Reshaping a nanobody against very short patch repair endonuclease

This site on very short patch repair endonuclease from Alphaproteobacteria posed a mixed chemical problem. Aromatic side chains lay among charged residues and exposed loop backbone, so a binder had to cover greasy surface while offering partners to the polar groups it hid from water.

Target sequence: MRAPRPDPDTSARMAMVRQRGTEIEATVATVLRELGLRYRKNVKKLPGSPDFANRSRNWAVFVNGCFWHHHTGCRRATIPKSNSDFWTTKFRDNRRRDARAIRRLRQDGYRVVVIWECERDRIRAKLGKILETCRIDSR

Starting nanobody: QLQLVESGGGLVQAGGSMRLSCAASGSISDKLIGWHRQAPGKQRELVAAIEGEKIYYDDSVKGRFTISRDNTKNTVYLQMNSLKVEDTAVYYCARIIIRRGSLYGYWGQGTQVTVSS

Modelled complex:
Amino acid sequence: MRAPRPDPDTSARMAMVRQRGTEIEATVATVLRELGLRYRKNVKKLPGSPDFANRSRNWAVFVNGCFWHHHTGCRRATIPKSNSDFWTTKFRDNRRRDARAIRRLRQDGYRVVVIWECERDRIRAKLGKILETCRIDSR
Amino acid sequence: QLQLVESGGGLVQAGGSMRLSCAASGSISDKLIGWHRQAPGKQRELVAAIEGEKIYYDDSVKGRFTISRDNTKNTVYLQMNSLKVEDTAVYYCARIIIRRGSLYGYWGQGTQVTVSS
């Protein structure tokens, strides 16, 4: 028997962001299509398994939750009280792992865009940067 | 995908003990596994978690509950001692995944624990 999907209300303290991540991922997918960008989802062959990527065009998109703090301007970036040291370390390690993956992608010539869950109004502008090819050509 | 099946719940008197089991379909040695519970009318809450040798307990169960793992049986256990009526809940085992600053968990069917006075 398969485990059921998380209930948003049941997961409020520890996994609340899962439902919101699904919504923002759908918005990102829509905007990518409107911009004429072809992509694959959850690309495991690339460092960090970007949520969206195109390997032939060398771009990747990461969709980040704002659950843990240290994202400038995000009002939802707090760590639950009941998980102070244990969970703080886990989120910090996850952030560092993601940062290393992004650095490696950029070293490999990828255009990397990071979309934060709290940046709904900025998705189109940030994804539009994928279409900027003159930076690569002018190198 | 890793599948998890809970078992071991039932009726127990206050002050008693009970051991829950979470059997996995594959290796759990490097996975973050959590026991959660949901009392009637309450939100589901994390009770204990284990990854490798690192263990987390919620303050409400510290000293009374013990989480452990048997890698040869791919099973995580929750030993519950000194049970209180307030521990009455459906207990869920889940693999907890942290990705992109978000927590995800796949839940099993759960196992009912009822503590009577």

All structures and outcomes here were computed, and none was checked by experiment. Numbering runs sequentially along each chain rather than by an antibody convention, and every substitution was made in the binder.

Relative to the starting design, R100→H in CDR3 greatly strengthened the predicted association. Arginine had formed salt bridges with target D51 and D98. Histidine instead hydrogen-bonded to D51, kept the contacts with target G48, F62, N64 and G65, and added packing against target P50 as the binder shifted. A compact polar ring may have fitted this pocket better than a long cation. This mutant became the current lead.

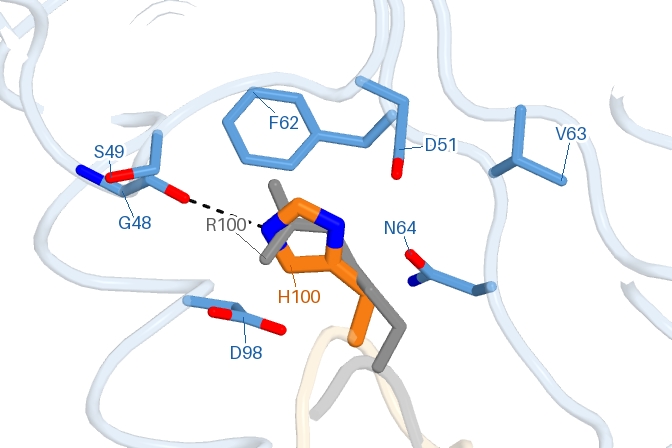
R100→H, with the old side chain in gray, the new in orange, and target residues including D51, F62 and D98 in blue. In every panel, a dashed line is a polar contact in that particular model; the text goes by what most predictions agree on, which may be fewer bonds.

With Y56→I in CDR2, predicted binding rose. Tyrosine had rested against target F86 and W87; isoleucine kept both and also reached target N83. The branched side chain perhaps allowed a closer seating on this aromatic patch. It was carried forward.

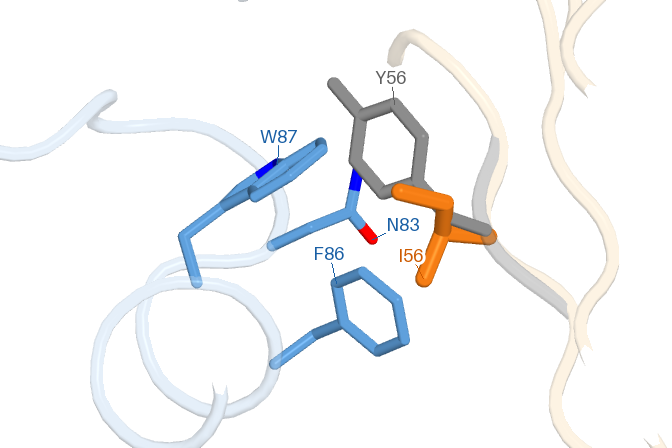
Y56→I beside target N83, F86 and W87, with the old binder laid onto the new pose.

R99→G + H100→R + G101→R was strongly detrimental to modelled binding. In CDR3, glycine gave up R99's salt bridge to target D51 and its hydrogen bonds to target N42 and S49. Both new arginines paired with target acids, but the binder moved, and its L32 and I56 lost target W87. New salt bridges evidently did not ensure a better interface, though no one substitution could be blamed.

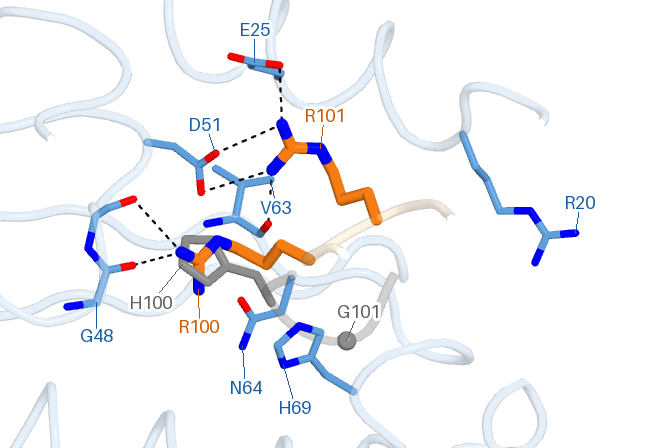
H100→R and G101→R among target E25, D51, V63 and N64.

G101→W greatly weakened the predicted association. The CDR3 glycine had hydrogen-bonded through its backbone to target N94, whereas the tryptophan mutant could not be placed reliably. The loop probably needed glycine's small size or backbone freedom here.

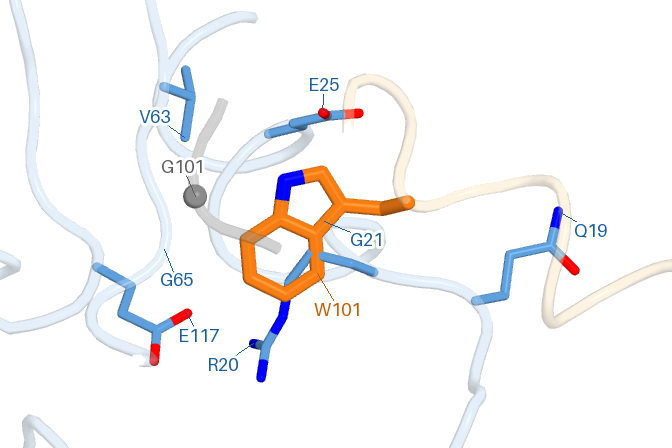
G101→W laid onto the earlier design's pose, near target R20, E25 and V63.

Given I55→T in CDR2, predicted binding stayed level. Neither side chain held a lasting contact with the target, which plausibly explained the tolerance, although binder L46 slipped off target A15. The current lead kept isoleucine.

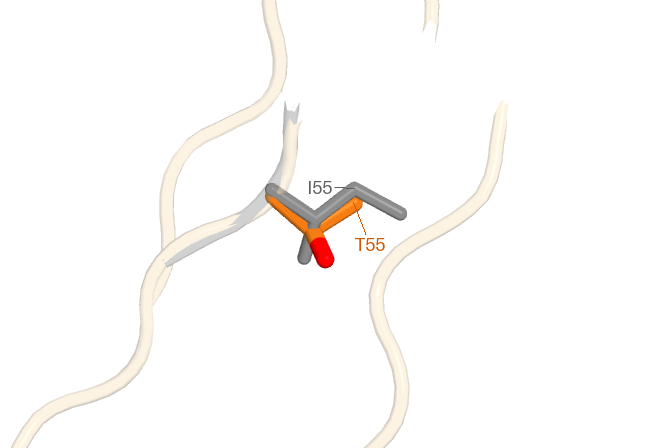
I55→T, with the old binder laid onto the new pose and no target residue near enough to draw.

For computed binding, I98→F + H100→Q + S102→T was highly detrimental. Binder I98 had nestled among target W87, K90, F91 and N94, H100 had occupied its pocket, and S102 had only grazed the surface. The mutant had no dependable binding geometry, so the three CDR3 effects could not be separated.

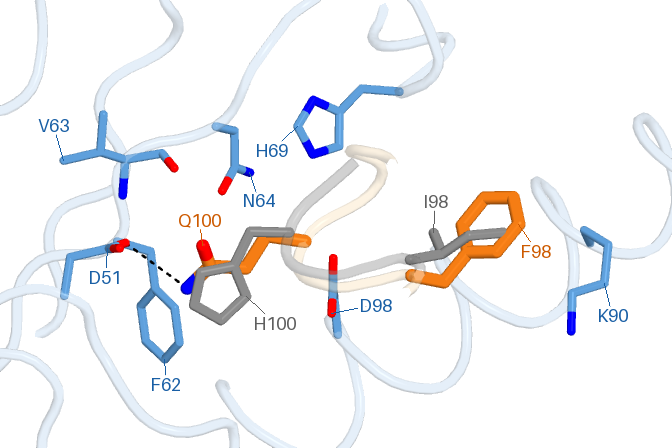
H100→Q and I98→F near target D51, F62, N64 and K90.

Relative to the current lead, K54→E + I97→V + H100→R weakened the predicted association. In CDR2, glutamate preserved lysine's packing against target F86 and added a salt bridge to target K90. Binder position 97 made no persistent contact either way, and R100 regained its salt bridges but lost target P50. Extra charge pairs again failed to improve the design.

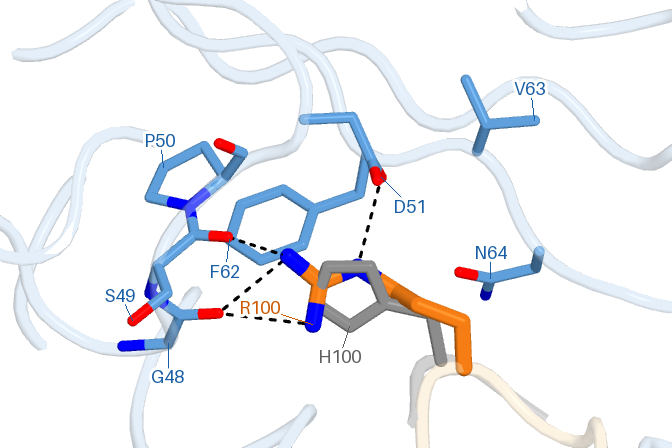
H100→R beside target P50, D51, F62 and N64.

With Y57→H in CDR2, expected binding held steady. Both residues hydrogen-bonded to target N83 through their backbone, so the side chain probably mattered little. Tyrosine was retained.

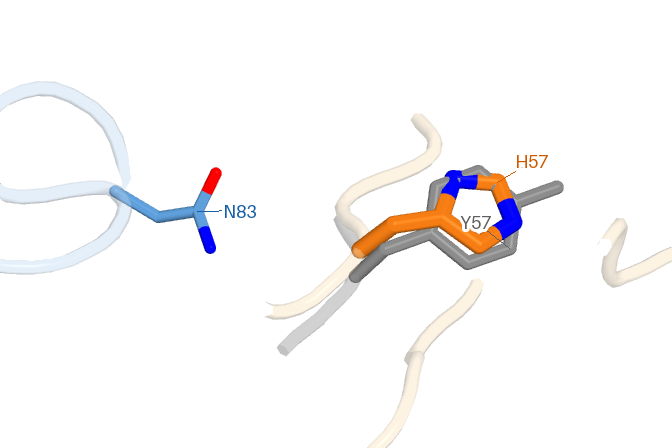
Y57→H beside target N83.

H100→R alone was strongly detrimental to predicted binding. Arginine turned the hydrogen bond with target D51 into a salt bridge but lost target P50. As the binder shifted, its L46 left target A15 and its Y104 left target R20. This isolated reversal supported the preference for histidine, which stayed.

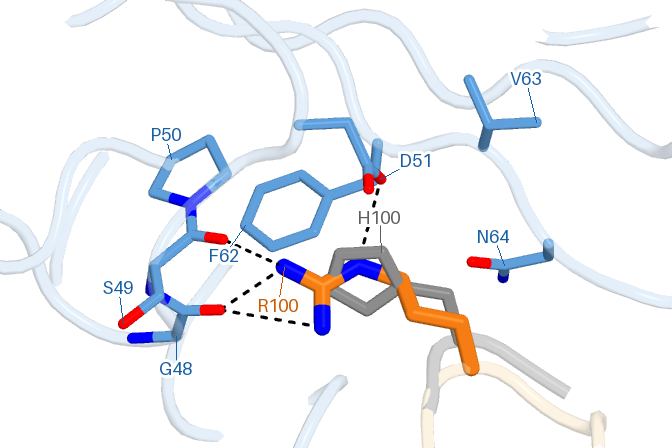
H100→R among target G48, S49, P50 and D51.

I55→L + H100→R + Y104→E greatly weakened the modelled association. Binder I55 had no regular partner, but Y104 in CDR3 had lain against target Q19 and R20. No trustworthy complex emerged to show new contacts. Since arginine at 100 was damaging by itself, the result said little about the other two substitutions.

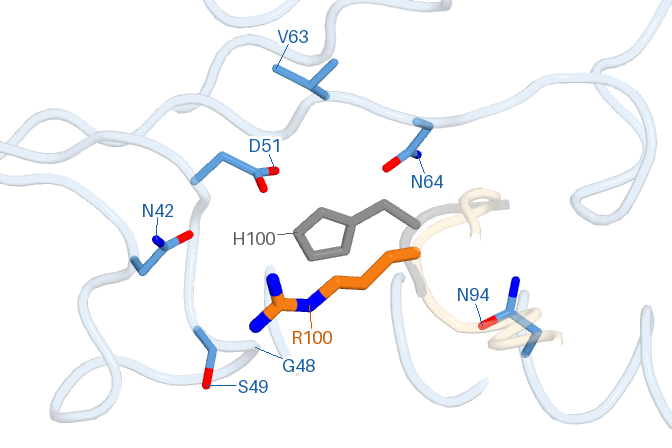
H100→R near target N42, D51, N64 and N94.

Given E51→L in CDR2, predicted binding dropped sharply. Glutamate had formed a salt bridge with target K90, which leucine could not supply, and the mutant found no convincing placement. This particular charge pair appeared to help anchor the binder.

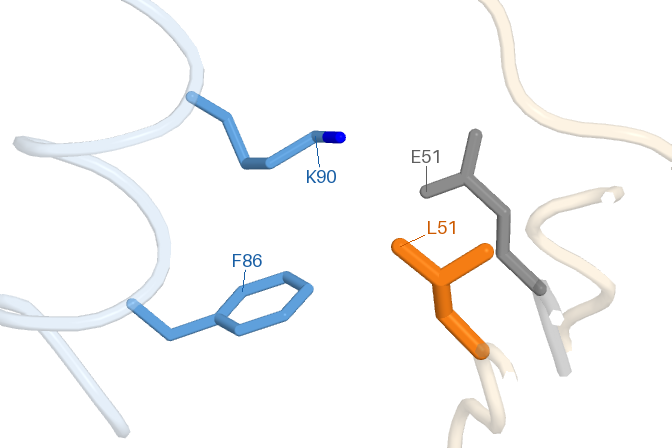
E51→L beside target F86 and K90.

I56→Y + S102→W + G105→M was beneficial to predicted binding. Where serine had merely brushed the target, W102 packed against target V17, R20, G21, I24, N64, G65 and E117 and hydrogen-bonded to the backbone of target V63. An indole suits such a place, offering a broad face and a hydrogen-bond donor. Further along CDR3, M105 reached target M14, where glycine had contributed little contact. The restored Y56 lost target W87 but hydrogen-bonded to target N83. Filling unused space was a likely benefit, but no substitution was tested alone. All three entered the current lead.

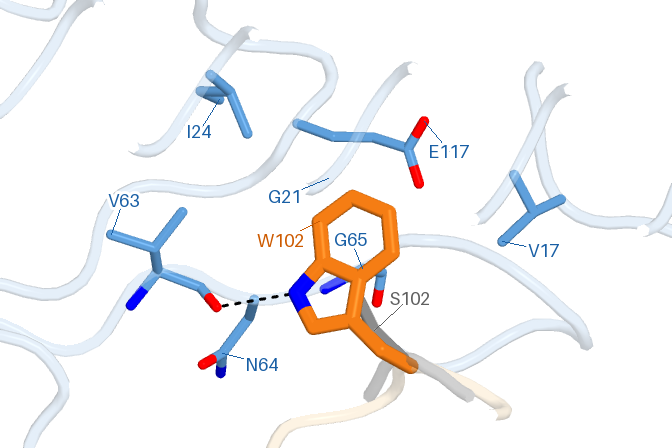
S102→W among target V17, G21, I24, V63 and E117.

I98→R greatly weakened the predicted association. Isoleucine had packed among target W87, K90, F91 and N94; with arginine, the binding geometry became uncertain. Putting a positive charge into a largely nonpolar contact beside a lysine was probably costly.

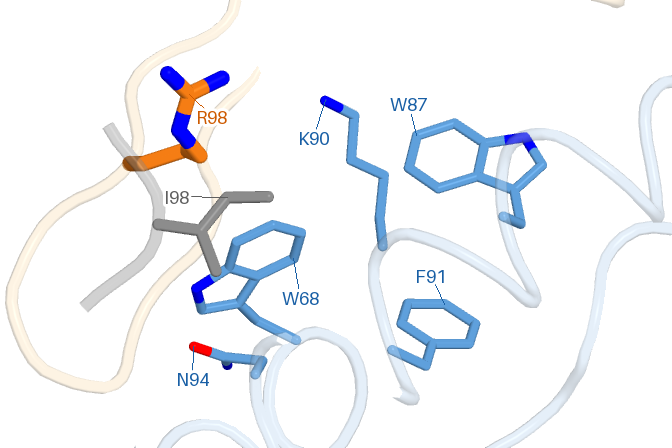
I98→R near target W87, K90, F91 and N94.

With H100→R in this newer background, computed binding dropped steeply. Arginine paired with target D51 and lost target P50, while binder R99 lost both its own salt bridge to D51 and its hydrogen bond to target N42. Here the neighbouring arginines may have competed for one acid.

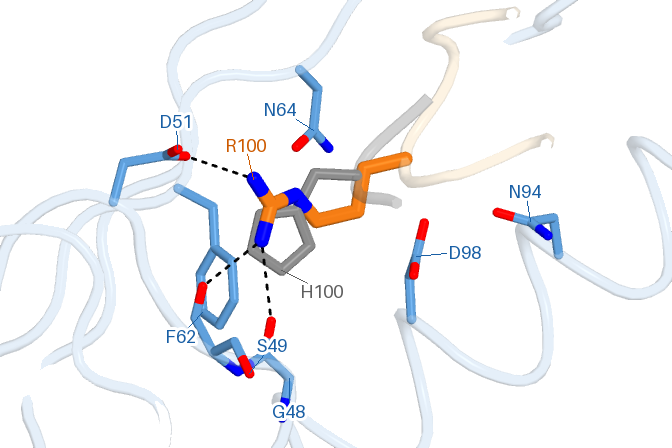
H100→R beside target D51, F62, N94 and D98.

As far as predicted binding went, I96→D in CDR3 was detrimental. Aspartate still touched target W87, but binder L32 lost target K90 and binder W102 lost target V17. A carboxylate, costly to strip of water, was presumably a poorer partner for the indole than isoleucine.

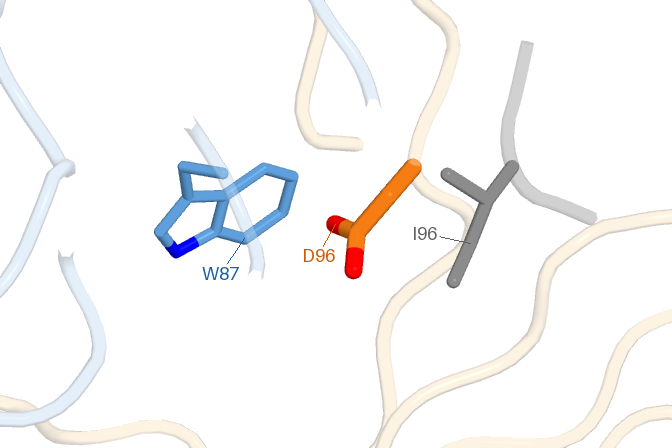
I96→D beside target W87.

Relative to the current lead, L32→W in CDR1 weakened the predicted association. Both side chains lay against target F86 and K90, so the contacts did not explain the loss. Leucine stayed.

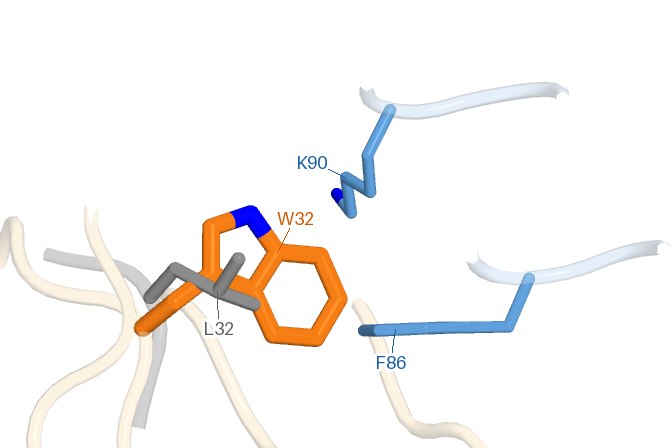
L32→W beside target F86 and K90.

The best design carried R100→H + S102→W + G105→M, with position 56 back at its original tyrosine. It was predicted to bind far better than the starting nanobody, with a confidently modelled interface.

Final sequence: QLQLVESGGGLVQAGGSMRLSCAASGSISDKLIGWHRQAPGKQRELVAAIEGEKIYYDDSVKGRFTISRDNTKNTVYLQMNSLKVEDTAVYYCARIIIRHGWLYMYWGQGTQVTVSS

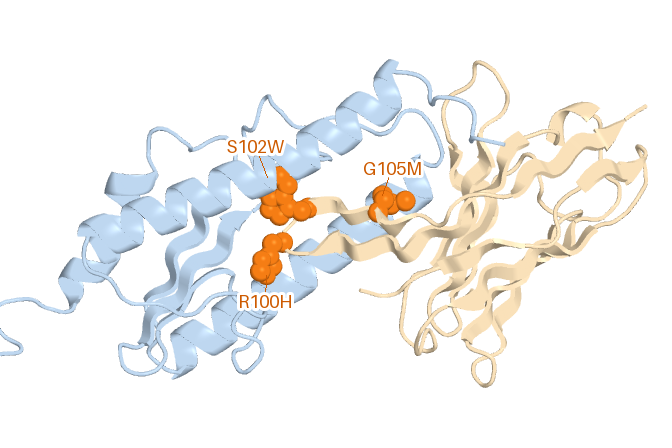
The final complex, with the target in pale blue, the binder in pale orange, and side chains differing from the start as orange spheres.

Overall, the predictions favored an interface carried mainly by CDR3. They preferred histidine over arginine at binder position 100, against target P50, D51 and F62, flanked by R99 pairing with D51 and by glycine at 101. Tryptophan at 102 and methionine at 105, supported only as a set with Y56, extended the packing toward target M14, V17 and I24.

Around target F86, W87 and F91, the predictions favored aliphatic side chains at binder positions 32, 96 and 98, with binder E51 pairing with target K90. Isoleucine and tyrosine each served at binder position 56, depending on context, while 55 and 57 tolerated the single changes tried. The binder choices to avoid were charge at 96 or 98, tryptophan's bulk at 32 or 101, loss of the acid at 51, and arginine at 100, however attractive its salt bridges looked.